# Designing a minibinder against ferredoxin reductase

The target is ferredoxin reductase from Gammaproteobacteria.

Target sequence: MSEELLNVLVKKRELHTDSVVVLELAAMNGEALPSFEAGAHIDLHLGDGLIRQYSLCGDPADTSVYRLGVLKDPDSRGGSEAVHLNLLEGTELTISSPRNYFPLIAGATRSILIGGGIGITPMISMAHALSAEKQAFELHYCGRSRETSGFVDELGTVSFSSNVTLHFDTDGDDAKLNLDAILKGVDAKTHLYVCT

Starting binder sequence: MSEEDKLTFLKTEDGKYYLQIEGVVFPSPIDDEGMPFVGFSFENLSREKLVKIAKRIVEALLKGLVIIKDISKEEVEELMQ

This is the structural model for those sequences.
């Protein structure tokens, strides 16, 4: 059980698709939140003992908010549905401090990030960190279609937008993920991160 | 064999998860919804093995082909050496 709990406010809520909502959480008093490194997640306490983990998808350098992407999944036993129904702007909730079981590893000459569906969320935070450190990387976002995928407009406006390639099934064969091409030339200092 | 197409995650009694693939074992968390994260570097692997591992991981994760097996902390520490 996490010992360090925080009370936060839903400062901003954006519906990216019919099934993907993006939340920005901020401290109640407007102060900085505990820092995190890319790859971190938090627990949301959703009421009635319901606790769910979500990856932080914001820029680690910005300690004013935690950003989360939440896919509505009817099989989640109420977790993602509770977020979609109840976490409106101005709502207060309890969260854990960030934990990071999946940090970026130092020493890469090249990093390859592959996110499928909502698994793009930790990859976005990693991309922010790698871009800020001016490290070489590529971000591959796989999904069914642009219309069902969150973060697409956002990824077109970030400073690292040129590092992002979209692979949506509905965009045809040319858009398919080509692992042979992506992995050509990898070496011992190439790091690979995958989440789907 | 269908099991060769699946990713094997090893779960220890303290709730931590590890991925076992192609003779390599390393930490790899799974969230409450069963969505695995895999991040790794391949400093000690040949290019051929690196490519094989990457393809297996990406293809299996996109298809949801994951197995979880219980293992002791002591056993997983031996495998990681």
């Amino acid at each position: 059980m996490s010992e360090e709990l925080l009370n936060v406010l839903v400062k901003k809520r954006e519906l990216h698709t019919d099934s993907v909502v993006v939340l920005e959480l901020a401290a109640m008093n407007g102060e900085a939140l505990p820092s995190f490194e890319a790859g971190a997640h938090i627990d949301l306490h959703l009421g009635d003992g319901l606790i769910r983990q979500y990856s932080l998808c914001g820029d680690p350098a910005d300690t004013s908010v935690y950003r989360l992407g939440v896919l509505k999944d009817p099989d989640s036993r109420g977790g993602s549905e509770a977020v979609h129904l109840n976490l409106l702007e101005g709502t207060e909730l309890t969260i854990s401090s960030p934990r990071n079981y999946f940090p970026l590893i130092a020493g890469a000459t090249r990093s390859i990030l592959i996110g499928g569906g909502i698994g793009i969320t930790p990859m976005i935070s990693m991309a922010h960190a790698l871009s800020a450190e001016k490290q070489a990387f590529e971000l591959h976002y796989c999904g069914r279609s642009r219309e069902t995928s969150g973060f697409v407009d956002e990824l077109g406006t970030v400073s690292f937008s040129s590092n992002v390639t979209l692979h949506f099934d509905t965009d045809g064969d040319d858009a398919k993920l080509n692992l042979d091409a992506i992995l050509k030339g990898v070496d011992a200092k190439t790091h690979l991160y995958v989440c789907t | 064999m269908s099991e060769e197409d699946k990713l094997t995650f090893l779960k220890t009694e303290d709730g931590k998860y590890y991925l076992q693939i192609e003779g390599v074992v390393f930490p790899s968390p799974i969230d409450d919804e069963g969505m695995p994260f895999v991040g790794f570097s391949f400093e000690n692997l040949s290019r051929e093995k690196l490519v094989k591992i990457a393809k297996r991981i990406v293809e299996a994760l996109l298809k949801g082909l994951v197995i979880i097996k219980d293992i002791s902390k002591e056993e997983v520490e031996e495998l990681m050496q």

All structures and binding outcomes here are computed predictions, not measurements.

## The pairing strand and the helix face

Round 1 makes P36I+G39A+S41D+A60L in the binder. On strand 4, P36 only grazes the target's V194, C195 and T196, and G39 its F102, L192 and Y193. Just beyond, S41 leans on target H191, while A60, in the helix, has no lasting contact. These substitutions leave the predicted hold far tighter than at the start, and this becomes the working design.

I36 now hydrogen-bonds to target T196, backbone to backbone, plausibly because replacing proline supplies an amide NH and extends the strand pairing. The A39 methyl fits against target F102 and Y193, D41 stays on H191, and L60 remains out of contact. The strand changes look useful, but neither is tested alone.

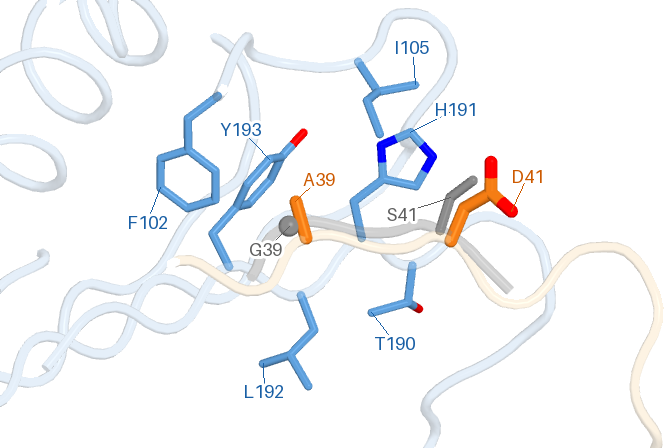
G39A and S41D, with old side chains gray and new ones orange, beside target F102, H191 and Y193 in blue. The close-ups each come from a single predicted structure, whose polar contacts are dashed; only those that persist from model to model count as bonds in the text.

Round 2 tries G34A+L50E+A54V+E59F. Loop residue G34 brushes target T196, and along the helix L50, A54 and E59 rest on target D187, L183 and L179, respectively. Honestly, the mutant looks like a large step backward in the prediction. A34 and E50 find no partner, and V54 and F59 only skim the target. E50 may be repelled by D187, and branched valine may fit poorly where alanine sat.

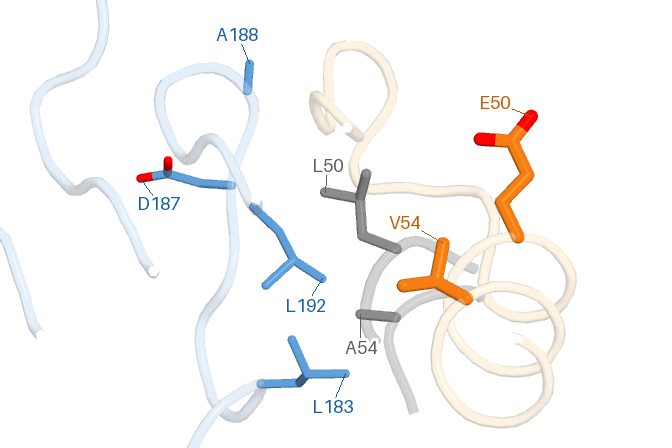
A54V and L50E near target L183, D187, A188 and L192.

Round 3 is E33L+M35L+K55Y+V58I. Binder E33 and K55 form salt bridges with target R52 and D180, M35 lies against target I118, G119 and C195, and V58 against I114 and L179. What happens to predicted binding is that it drops sharply. Y55 and I58 find hydrophobic partners, but both salt bridges vanish, L35 keeps only C195, and the backbone bond from binder I36 is lost. The added bulk apparently cannot make up for this.

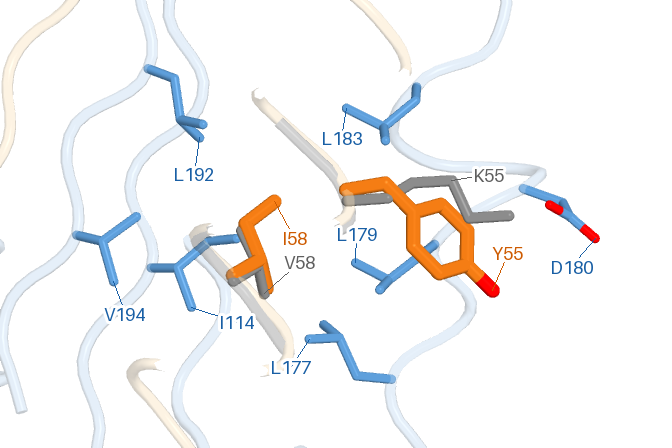
V58I and K55Y with target I114, L179, D180, L183 and L192.

## The two ends of the helix

Round 4 makes L61I alone, at a leucine that sits against target V194. It leaves the modelled grip far looser than the working design's. I61 still meets V194, but elsewhere binder M35 changes partners, E33 loses its salt bridge and I36 its backbone bond. Branching closer to the helix backbone probably disturbs the neighbouring strand.

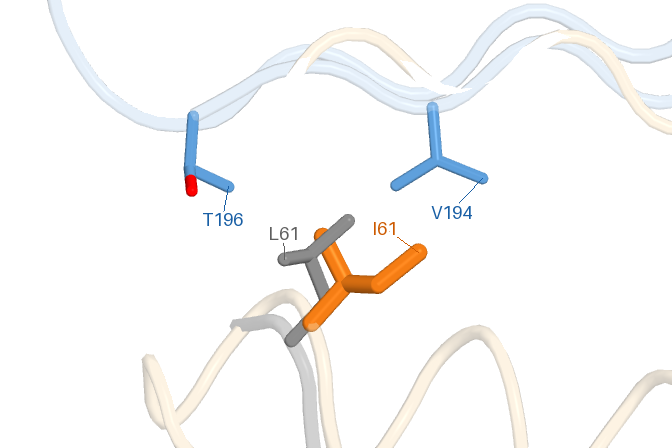
L61I beside target V194 and T196.

Round 5 combines F42R+R47W+L61Q. F42, in the loop after the strand, contacts target L192, R47 grazes target V186, and L61 covers V194. Frankly, the computed result is a major setback. The binder cannot be placed reliably, so there are no new contacts to read. Polar groups on hydrophobic patches may be to blame, as may the bulky tryptophan.

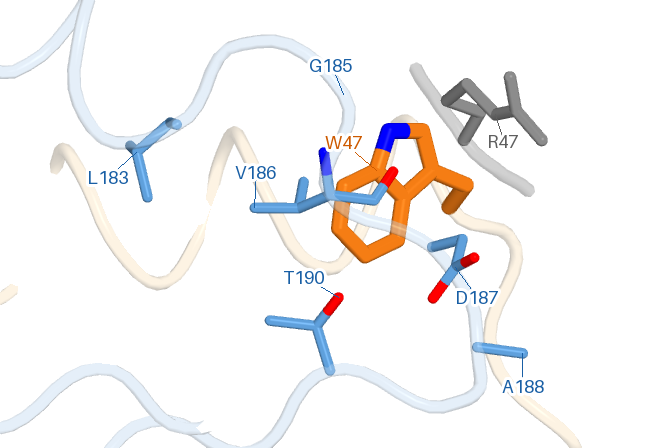
R47W, with the variant laid onto the earlier pose, near target L183, V186 and D187.

Round 6 tests L50K, replacing a leucine that lies against target D187. Predicted binding goes up, and K50 joins the working design. The lysine only brushes target D187 and A188, and binder L62 loses touch with target I114, so packing does not explain the gain. A positive charge likely suits the neighbourhood of an aspartate, even without a salt bridge.

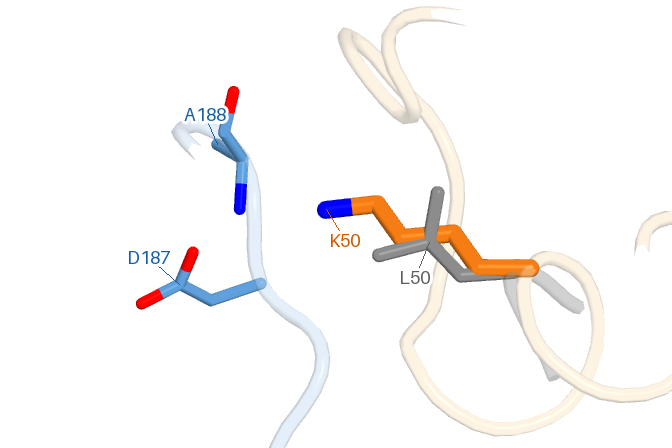
L50K next to target D187 and A188.

## The acidic loop and the helix contacts

Round 7 makes D31I in the loop before strand 4, where the aspartate just reaches target Q53. The expected hold ends up far looser. Yet I31 settles against target H41 and Q53, and binder D32 and L61 gain hydrogen bonds. The contacts do not account for the loss; perhaps aspartate helps the loop keep its shape.

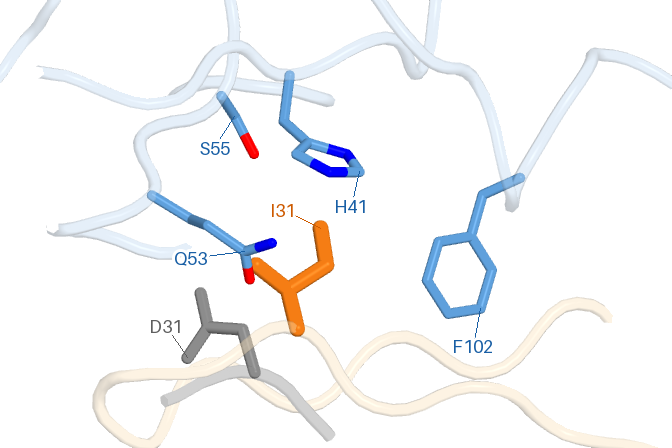
D31I among target H41, Q53, S55 and F102.

Round 8 tries R47F+K50E+E59L+L62V. R47 hydrogen-bonds to the backbone of target V186, K50 hovers by D187 and A188, and E59 and L62 touch target L179 and C142. In the prediction, this mutant looks like a long step backward. F47 lies on V186 and D187 without the hydrogen bond, E50 disengages, and L59 and V62 make only glancing contact. An acid at position 50 is again a suspect, though not the only one.

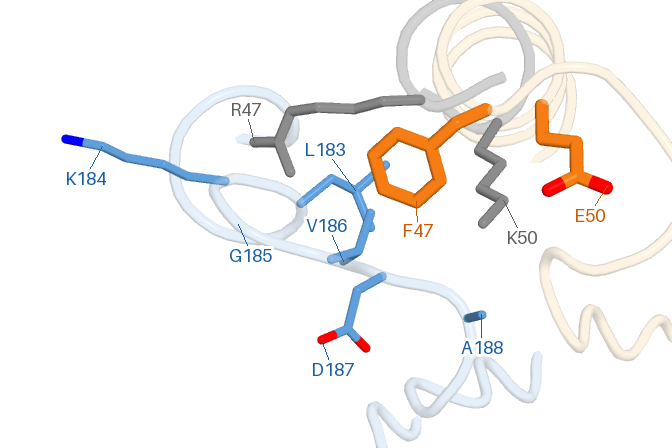
R47F and K50E along target L183, V186, D187 and A188.

Round 9 is D32N+E33D+A54V+I57L. Binder D32 skims target I51 and Q53, while E33 pairs with target R52, close to the like-charged D73. In the helix, A54 meets target L183 and I57 grazes V194. Computed binding falls steeply, and no dependable complex emerges. The cause cannot be singled out, although the recurrence of A54V suggests that room beside L183 is limited.

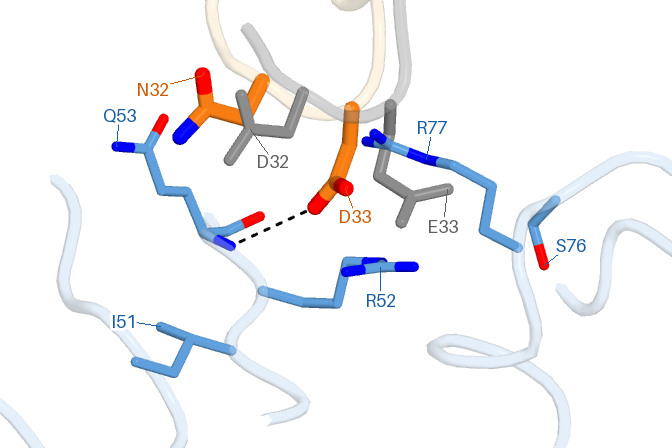
E33D and D32N with target I51, R52, Q53 and R77.

Round 10 brings E33D+I36T+R47V+L62M. Binder E33 bridges to target R52, I36 and R47 bond to the target backbone at T196 and V186, and L62 touches C142. Together the substitutions leave the predicted hold much weaker. T36 keeps the backbone bond and M62 reaches both C142 and T196, but D33 loses the salt bridge and V47 the hydrogen bond. Their shorter reach may contribute, as may a more polar residue on the strand.

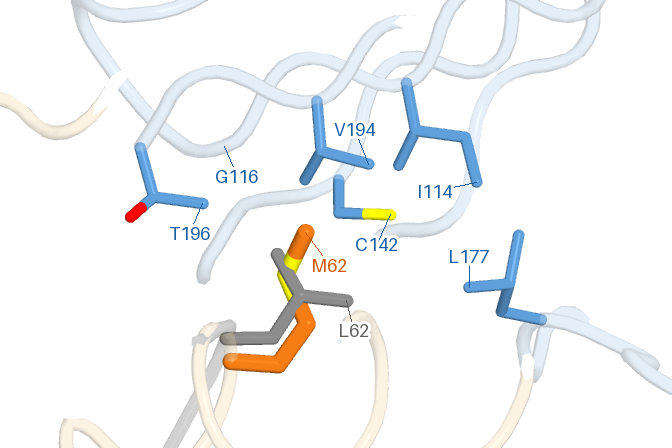
L62M near target I114, C142, L177 and T196.

Round 11 makes D32E+E33S+E59P. Binder D32 lightly contacts target I51 and Q53, E33 holds target R52, and E59 leans on L179. Honestly, the modelled result looks like a wash, and the working design stands. S33 gives up the salt bridge, E32 stays peripheral, P59 still meets L179, and the backbone of binder L61 gains a hydrogen bond to target T196. The R52 bridge therefore seems dispensable, unless the other changes compensate.

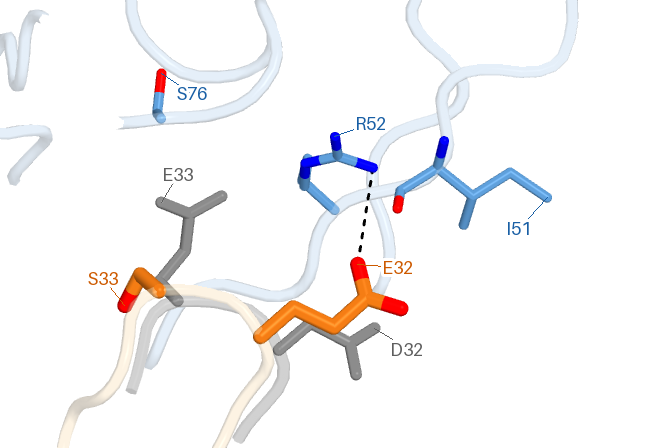
E33S and D32E beside target I51, R52 and S76.

## Where the helix meets target L179 and C142

Round 12 tests F42Y+I57K+E59K. F42 nestles against target V186 and L192, I57 brushes V194, and E59 rests on L179. What happens to expected binding is that it plunges, with no trustworthy placement of the binder. A lysine at position 57 might upset hydrophobic packing beneath the helix, or the tyrosine hydroxyl might not fit, but there are no contacts to check either idea.

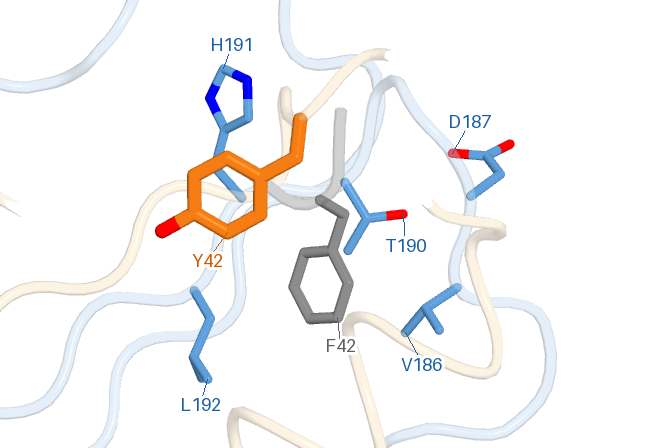
F42Y, with the variant laid onto the earlier pose, near target V186, H191 and L192.

Round 13 makes only E59Y, at the glutamate lying on target L179. It leaves the predicted hold about as it was and is not kept. Y59 has no stable contact with the target, which suggests that this position contributes little.

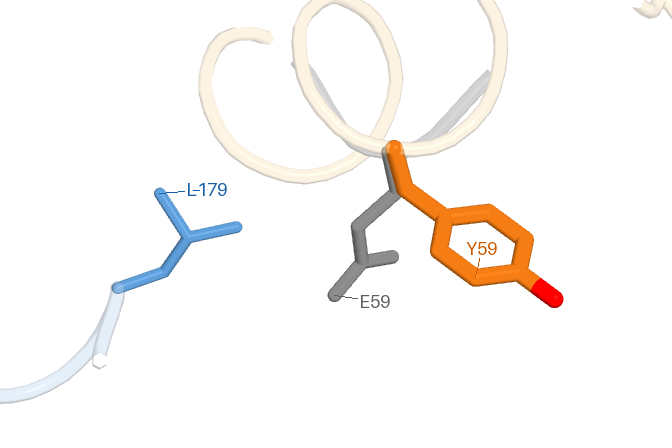
E59Y with target L179.

Round 14 is V51I+K55R+L62Y. Binder V51 skims target L183 and V186, K55 pairs with target D180, and L62 sits on C142. As modelled, the mutant looks like a step backward. R55 keeps the salt bridge and adds target L179, Y62 keeps C142 and hydrogen-bonds to target D169, and the new isoleucine only grazes L183. The contacts offer no clear explanation, though the larger side chains may crowd the helix.

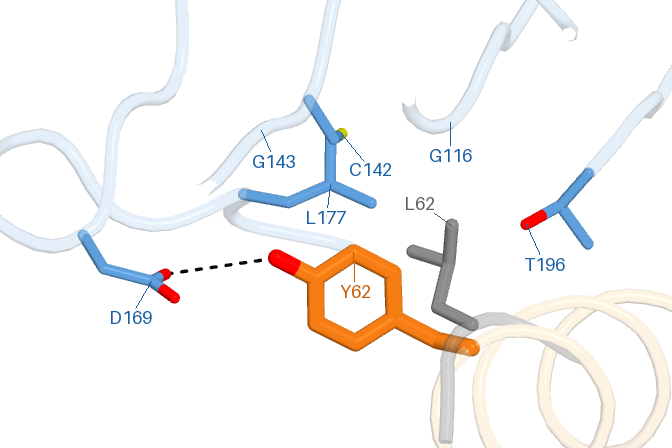
L62Y among target C142, D169, L177 and T196.

Round 15 isolates L62V, again at the leucine touching target C142. Predicted binding goes down. V62 makes no lasting contact, so valine is probably too short, which may also explain part of the loss in round 8.

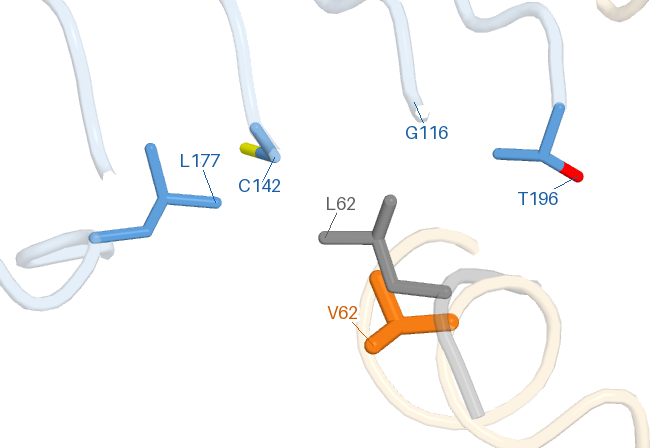
L62V near target G116, C142, L177 and T196.

## Strand 4 and the loop beyond it

Round 16 tries V38W, in mid-strand, where the valine's backbone pairs with target V194. This leaves the computed hold looser. The binder shifts, so that W38 pairs with target L192 and G34 with T196, while E33 lets go of target R52. The strand seems to slip by two residues, presumably because the indole cannot fit in valine's place.

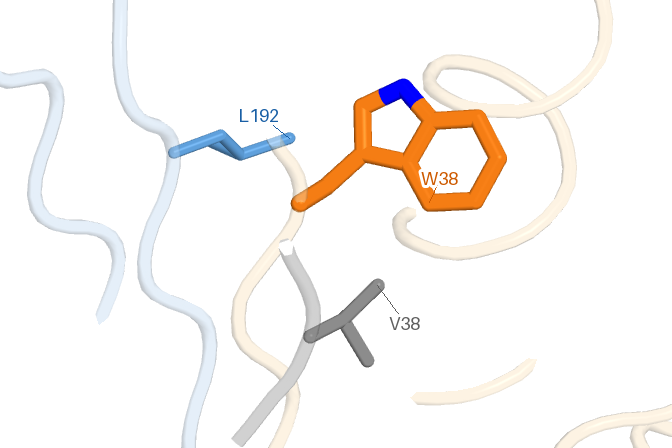
V38W with target L192, the old binder laid onto the new pose.

Round 17 makes F42W, at the ring lying against target V186 and L192. Frankly, the prediction shows a big step backward. W42 has no steady partner and the binder shifts again, with G34 pairing to target T196 and M35 trading target I118 for F102. Tryptophan is likely too large for the original arrangement here as well.

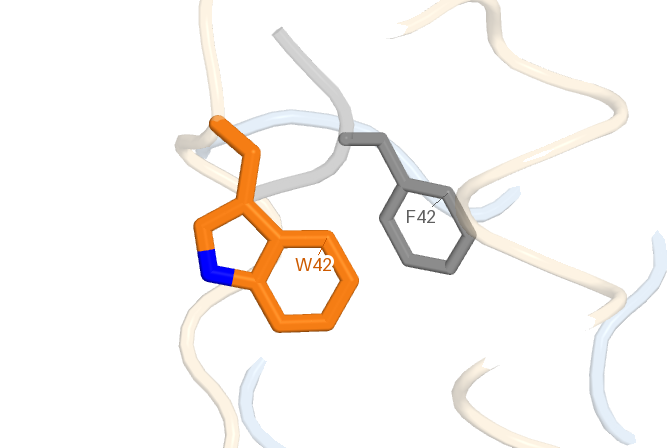
F42W, with the old binder laid onto the new pose and no target residue close enough to draw.

Round 18 combines K16E+S28A+F42Q. K16, on strand 2, and S28, in a loop, make no sustained target contact, while F42 touches target V186 and L192. Predicted binding goes up, and all three substitutions enter the working design.

None of the new residues holds the target steadily. However, binder K50 and V51 now settle onto target V186, and K50 hydrogen-bonds to the backbone of A188, although binder P29 leaves target Y101. Removing the ring may let the helix move closer, but the other two substitutions could share the credit.

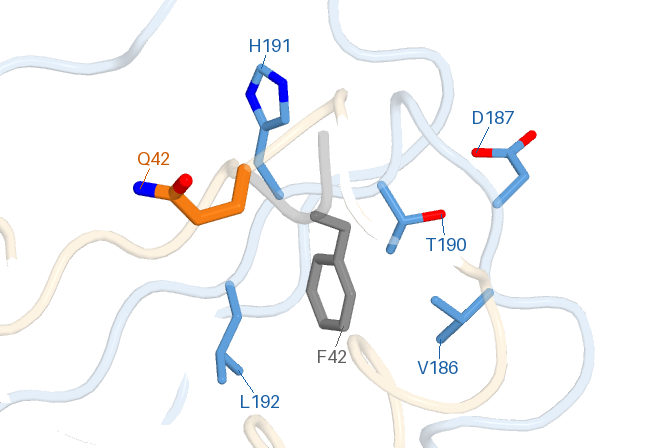
F42Q beside target V186, D187, T190, H191 and L192.

## The interface as a whole

The best design comes from round 18 and carries K16E+S28A+P36I+G39A+S41D+F42Q+L50K+A60L. It is predicted to bind far better than the starting design, with a confidently modelled interface.

Final binder sequence: MSEEDKLTFLKTEDGEYYLQIEGVVFPAPIDDEGMIFVAFDQENLSREKKVKIAKRIVELLLKGLVIIKDISKEEVEELMQ

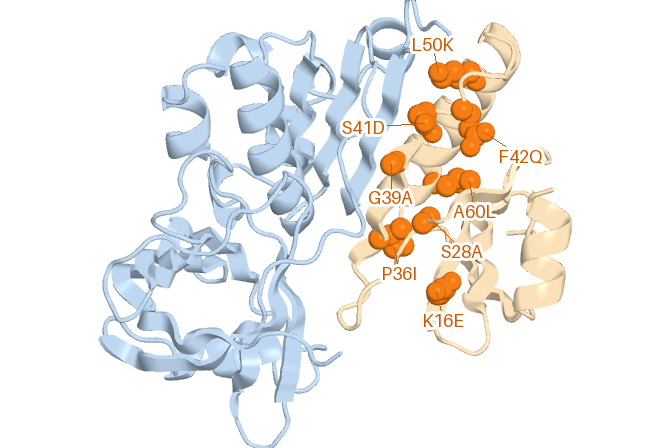
The final complex, with the target pale blue, the binder pale orange and side chains that differ from the start as orange spheres.

The predictions favor a binder strand that pairs with the target's, with I36, V38 and F40 bonding through their backbones to target T196, V194 and L192. Position 36 appears to need a backbone NH. The intervening side chains should be hydrophobic: a long M35 for target I118 and C195, an aromatic F37 for F102, P122 and C195, and a small A39 for F102 and Y193.

On the helix, they favor compact V51, A54 and V58 against the target patch around L179 and L183, and leucines at 61 and 62 to reach V194 and C142. Basic residues suit the rim, with R47 and K50 bonding to the target backbone around D187 and K55 pairing with D180. Binder position 59 tolerates change, and the E33 salt bridge may be optional.

They argue against tryptophan at binder positions 38 and 42, isoleucine at 31 and 61, and valine at 62. On the weaker evidence of combined substitutions, they also disfavor glutamate at 50 and valine at 54, and prefer glutamine to an aromatic ring at 42.